# Shaping a minibinder against flagellar FliJ

The target was the flagellar protein FliJ from a Gammaproteobacteria bacterium.

Target sequence: MNTSDRFKPVLKVAENREASAARKFGKSRKQQHEEEAKLKDLRNYHAEYLARFNQSASVGISASQLREYQAFIKKLETAIYEQEEVVRQSQQNTSEHKQKWTQKHIRTQSMDKAMGRIVATEQKQRDVQEQKMSDEIAQRISRSTH

Starting minibinder: SSEERVKAQVRAIFAEAEREGKVDADAVASSLEGFSVFERMNIILGLMVTPFPGVSFSQTRQLTAVVRKAAREKAEEDAQ

Backbone model:
């Protein structure tokens, strides 16, 4: 078993770890985008609702209706505030997964280059040995034909 | 009617989840019938902040958009 054969399983493990990190990074990016979309929808609903409330208030609403609108506005603003924190946490999580994936990628690239050097060295050694054997055979043939 | 249109849209969005018994499309669609303006507003907010069991994020967004449009159309009808 040559050196490159012994190295191949180690490279494969590194490749598998990089692939796993890439999947986690991709999953975190998808989750972040979904949380950002949710925040955008909440903000859009908040703007739409305020516009409709102002229009209704201009034609007159009861004290009871006003109280219900105000309670809902507070509930919606709380939901937005909470979602803003969820988005910040998801952005941090994505950044952490990106950093981990990048570290694995760099390690895999280094190991792939090392494998290439091992294979090249092994080929040079084979070439030298084959030339040496060819020279010895030719020398034996020359001596025996004499 | 707008109720029947909403029922059809909900079923289209949730067909897979309904087949698995995770969603009752008729119950979802009819939840808008008879609700006050404030009840509809709270249902929409609930959909936005709480995942609907057994459905994807994309399906939840589609349902929310359908419910918002139906609520807007109902409010316009009531104003006539």

All structures and binding outcomes here were predicted by computation, not measured.

## Binder helices 3 and 4

Predicted binding after the first step, Val37Phe + Ser58Asp in the binder, deteriorated. Neither original residue had a steady contact with FliJ, and the variant could not be placed reliably, so contacts did not explain the loss. The starting design remained the reference, the best design so far and the basis for the next step.

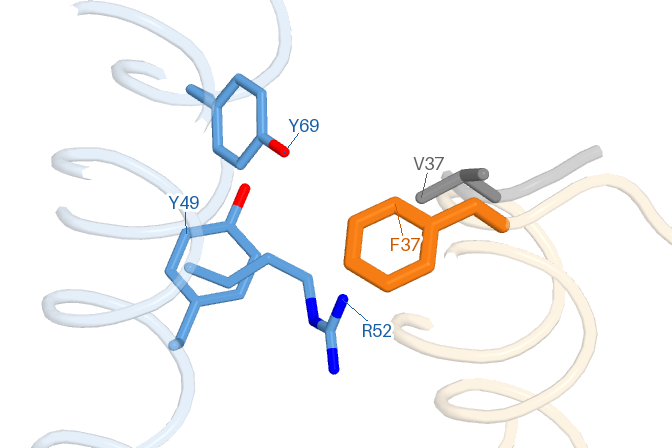
Binder Val37Phe, with the old side chain in gray, the new one in orange, and target Tyr49, Arg52 and Tyr69 in blue. Dashes in these pictures mark polar contacts in a single prediction; the description keeps to bonds found in a majority of the models.

The effect of Ile44Ala + Ala75Glu was a large drop in modelled engagement. Binder Ile44 had rested against target Tyr45, while binder Ala75 had no regular partner. Alanine may have left too little packing around the tyrosine in this design, but the variant's placement was uncertain and the added charge could also have mattered.

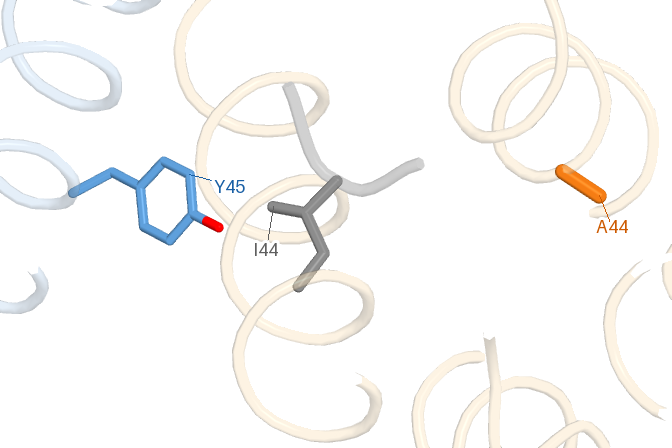
Binder Ile44Ala beside target Tyr45, with the variant laid onto the reference pose.

If tested, Phe38Leu + Arg61Glu would be expected to finish far behind the reference. Binder Phe38 had packed against target Glu68 and Tyr69, and binder Arg61 had formed a salt bridge with target Asp41. No dependable complex emerged, though a glutamate facing that aspartate would plausibly turn attraction into repulsion.

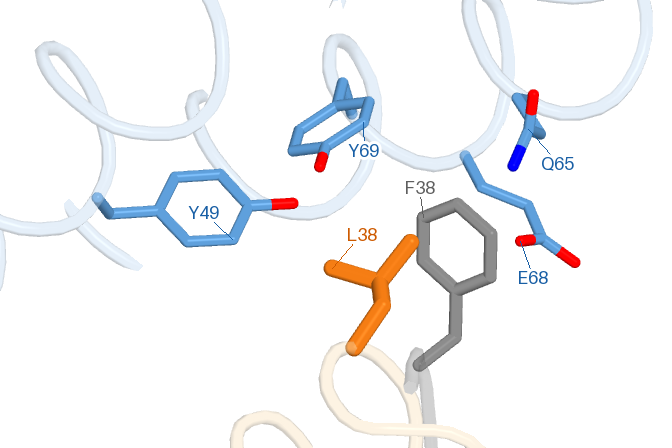
Binder Phe38Leu with target Tyr49, Gln65, Glu68 and Tyr69.

Computed binding after Phe38Val + Leu45Phe fell sharply. Binder Leu45 had nestled against target Phe72, Lys75 and Leu76. A rigid ring might have crowded that patch while valine covered less of target Tyr69, but there was no trustworthy structure to confirm either idea.

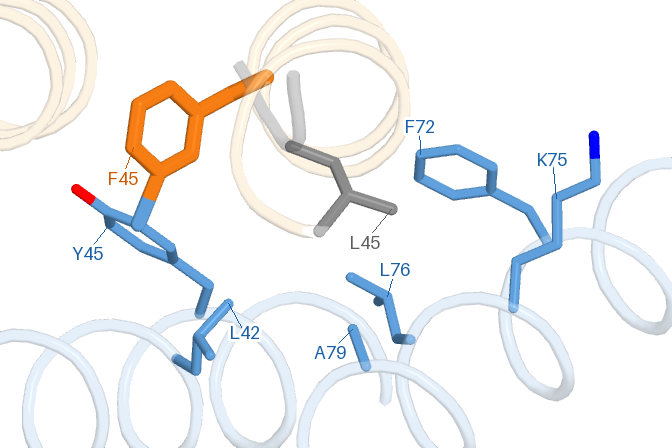
Binder Leu45Phe among target residues including Phe72, Lys75 and Leu76.

Phe38Ser + Phe57Ser greatly reduced predicted engagement. The two binder rings had covered opposite ends of the site, with Phe57 on helix 4 lying against target Glu34, Ala37 and Lys38. The variant found no clear position, perhaps because small, polar serines removed nonpolar surface from both ends at once.

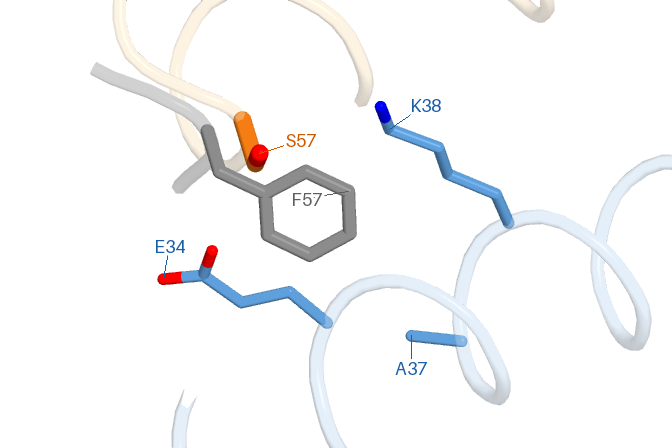
Binder Phe57Ser with target Glu34, Ala37 and Lys38.

In a test, Phe38Ser + Asn42Asp would be expected to trail the reference badly. Binder Asn42 had touched target Phe72 and hydrogen-bonded to target Lys75. Aspartate could in principle pair with lysine, but burying its charge beside a ring is costly. With the complex unresolved, that possible penalty could not be separated from the loss of binder Phe38.

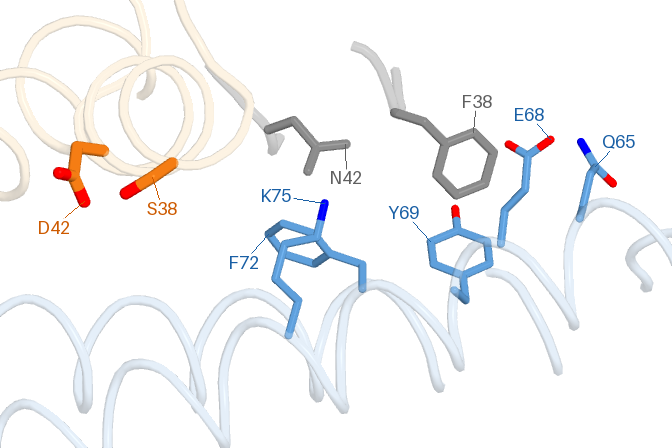
Binder Phe38Ser + Asn42Asp laid onto the reference pose, with target Gln65, Glu68, Tyr69, Phe72 and Lys75.

Modelled binding after Ile44Pro + Leu45Ala deteriorated severely. These binder neighbours had covered target Tyr45, Phe72, Lys75 and Leu76, and no convincing arrangement replaced theirs. Proline lacks the backbone hydrogen that a helix relies on and may have distorted helix 3, while alanine removed most of the leucine's reach.

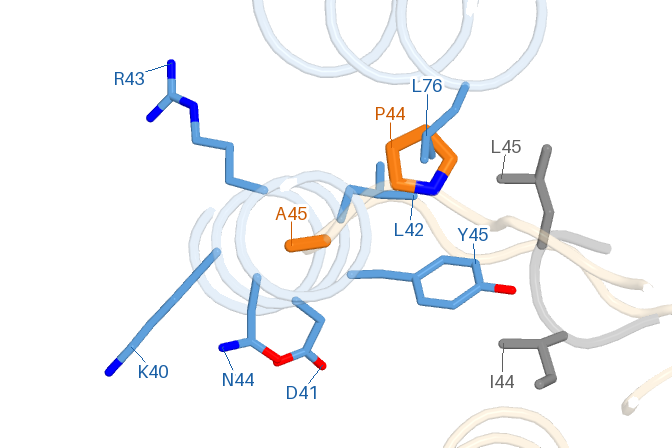
Binder Ile44Pro + Leu45Ala laid onto the reference pose, near target residues including Leu42, Tyr45 and Leu76.

Phe38Asn + Arg61Tyr left computed engagement comparable to the reference. Binder Asn38 traded the ring's packing for a hydrogen bond to target Glu68. Binder Tyr61 only grazed target Asp41, where arginine had made a salt bridge, and binder Arg68 lost its bridge to target Glu48. Apparently neither the ring nor those bridges were indispensable, but the replacements were not kept.

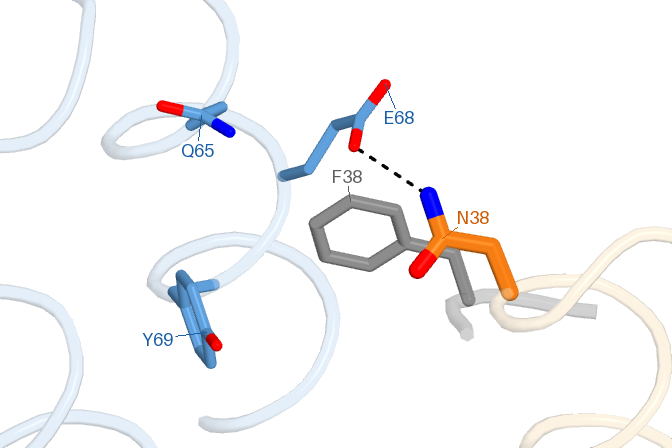
Binder Phe38Asn with target Gln65, Glu68 and Tyr69.

Leu45Gln + Phe57Ile was predicted to come out behind the reference, which was still the starting design. Glutamine brought a polar amide to the position facing target Phe72 and Leu76, and isoleucine offered less surface than the ring that had met target Ala37. Either could have hurt, although the new contacts remained uncertain.

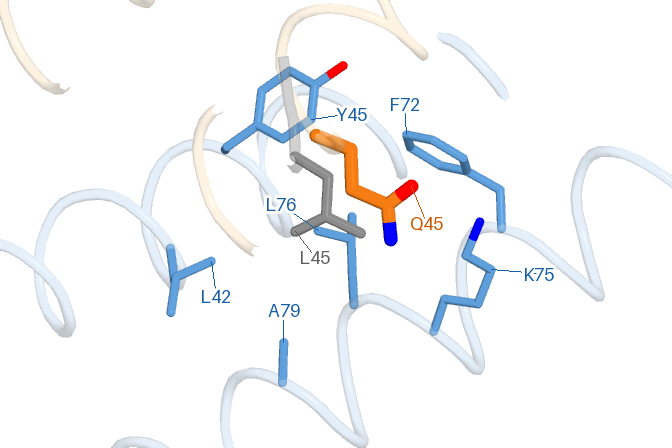
Binder Leu45Gln among target residues including Phe72, Lys75 and Leu76.

## Around target Tyr45, Tyr49, Tyr69 and Phe72

Predicted binding after Met41Ile + Phe52Tyr improved greatly, and this variant became the reference. Like the methionine before it, binder Ile41 packed against target Tyr49 and Phe72 and made a backbone hydrogen bond to target Tyr45. Binder position 52, in a loop, had no lasting contact before or after. The contacts therefore did not explain the gain. A less flexible isoleucine might cost less to hold in place, but neither replacement was tried alone.

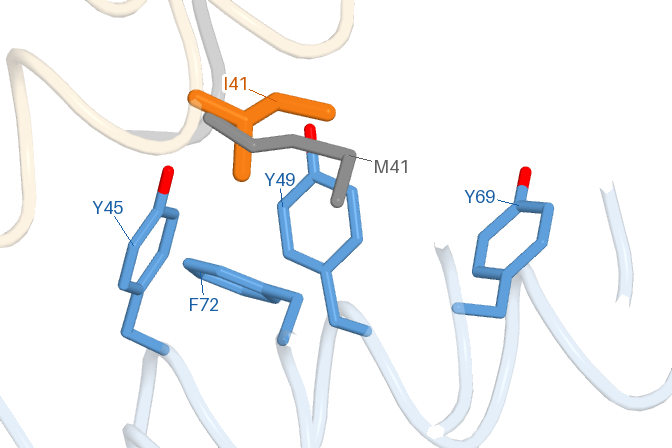
Binder Met41Ile with target Tyr45, Tyr49, Tyr69 and Phe72.

The effect of Val37Phe + Asn42Asp was a steep fall in modelled engagement relative to the new reference. Binder Val37 had made no steady contact, whereas Asn42 had met target Phe72 and Lys75. Both variants carrying Asp42 lacked a reliable placement, which cast suspicion on the charge without isolating it.

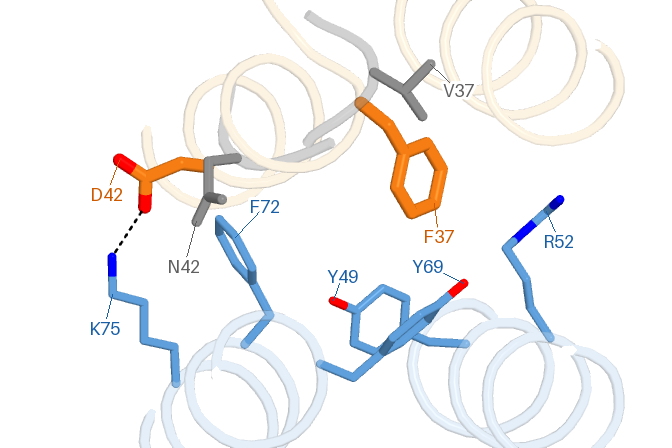
Binder Val37Phe + Asn42Asp with target Tyr49, Arg52, Tyr69, Phe72 and Lys75.

If tested, Val37Phe + Ile44Ala would be expected to come out ahead, and both replacements were carried into the next reference. Binder Phe37 reached target Tyr49 and Tyr69, which valine had not engaged, and binder Ala44 still met target Tyr45. Binder Arg68 also lay against that tyrosine and gained a hydrogen bond to target Asn44.

Each replacement had earlier belonged to a losing pair, so context seemed to matter. A ring suits a pair of tyrosines, and the smaller alanine may have given the arginine room to settle.

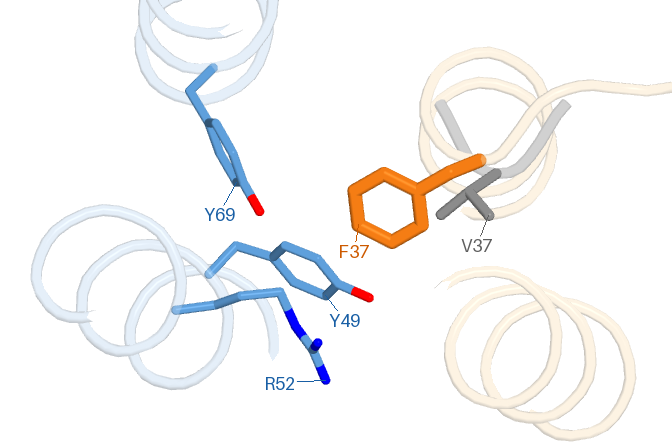
Binder Val37Phe with target Tyr49, Arg52 and Tyr69.

Computed binding after Phe37Val + Ile41Met dropped steeply. This step undid two replacements that had both contacted target Tyr49, and it left no credible complex. Binder Ala44 and Tyr52 remained, suggesting that they were insufficient without Phe37, Ile41 or both.

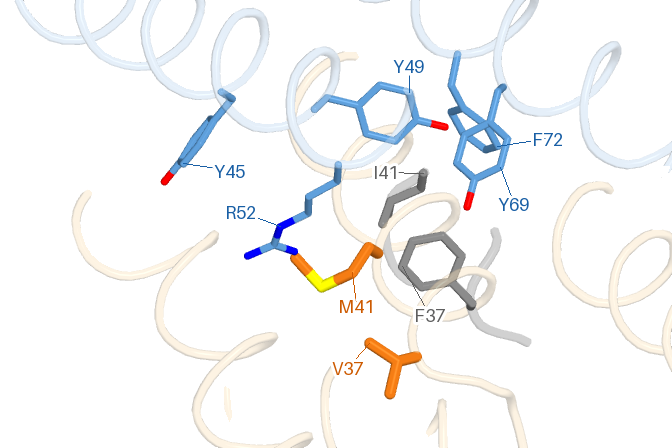
Binder Phe37Val + Ile41Met with target Tyr45, Tyr49, Arg52, Tyr69 and Phe72.

## Target Glu48 and the face of binder helix 3

Phe37Ala + Arg68Glu reduced predicted engagement relative to the reference. Binder Ala37 lost the ring's contacts, and binder Ala44 came away from target Tyr45. Binder Glu68 still touched that tyrosine and hydrogen-bonded to target Tyr49, but it put a negative charge beside target Glu48, the arginine's former salt-bridge partner. Binder Arg72 also ended up near target Arg52. Lost packing and repulsion between like charges may both have contributed.

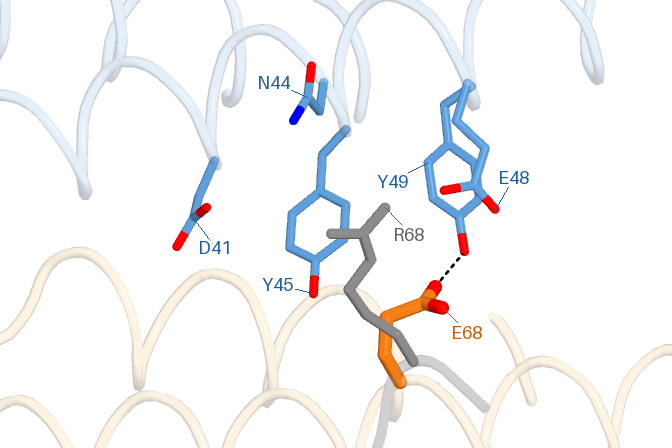
Binder Arg68Glu with target Asp41, Asn44, Tyr45, Glu48 and Tyr49.

Put to a test, Phe37Gly + Val49Phe would be expected to land far behind the reference. Glycine removed the ring that had met target Tyr49 and Tyr69, and it tends to loosen helices. Binder Val49 had only brushed target Leu42 and Ala79, yet there may not have been room for phenylalanine. The modelled complex was too uncertain to tell.

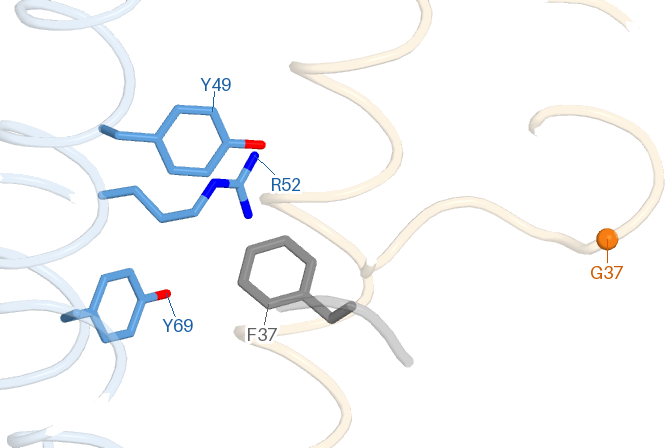
Binder Phe37Gly laid onto the reference pose, with target Tyr49, Arg52 and Tyr69.

Modelled binding after Phe38Gln + Leu45Ile worsened greatly. Binder Phe38 had covered target Gln65, Glu68 and Tyr69, and binder Leu45 had held its place against target Phe72, Lys75 and Leu76. The variant had no well-defined position. Isoleucine branches closer to the backbone than leucine and may have fitted poorly, though glutamine could share the blame.

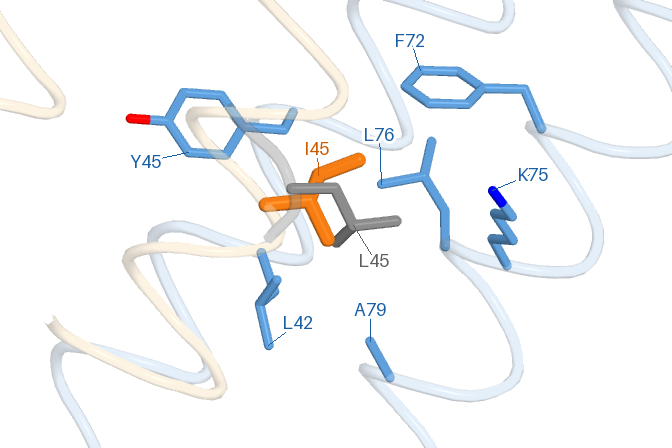
Binder Leu45Ile among target residues including Phe72, Lys75 and Leu76.

## The whole interface

The best design carried Val37Phe + Met41Ile + Ile44Ala + Phe52Tyr. It had a confidently modelled interface and was predicted to bind far better than the start.

Final sequence: SSEERVKAQVRAIFAEAEREGKVDADAVASSLEGFSFFERINIALGLMVTPYPGVSFSQTRQLTAVVRKAAREKAEEDAQ

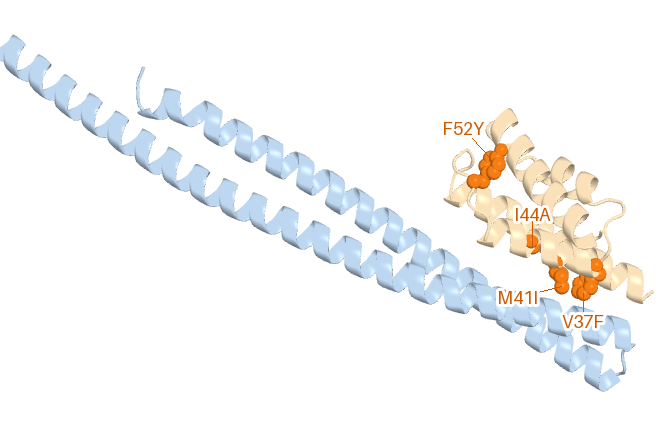
The final complex, with the target in pale blue, the binder in pale orange and side chains that differ from the start as orange spheres.

The predictions favored a largely nonpolar face on binder helix 3, set against FliJ's aromatic residues. That meant a ring at position 37 for target Tyr49 and Tyr69, isoleucine at 41 for target Tyr49 and Phe72, and leucine at 45 for target Phe72 and Leu76. Alanine sufficed at 44 in that setting. Binder Asn42 offered a neutral hydrogen-bond partner to target Lys75, while binder Met48, never varied, covered target Asp41, Leu42 and Tyr45. Binder position 38 kept its ring, although asparagine was tolerated in one pairing.

On helix 4, the favored design placed Phe57 against target Glu34 and Ala37, Arg61 opposite target Asp41, and Arg68 and Arg72 opposite target Glu48. The salt bridge from binder Arg61 appeared dispensable in one variant.

The predictions argued against acidic residues at binder positions 42, 61 and 68, proline or glycine within helix 3, a bulky ring at 49, and replacing Leu45 or Phe57. Because every step changed two residues, each of these preferences remained an inference from pairs.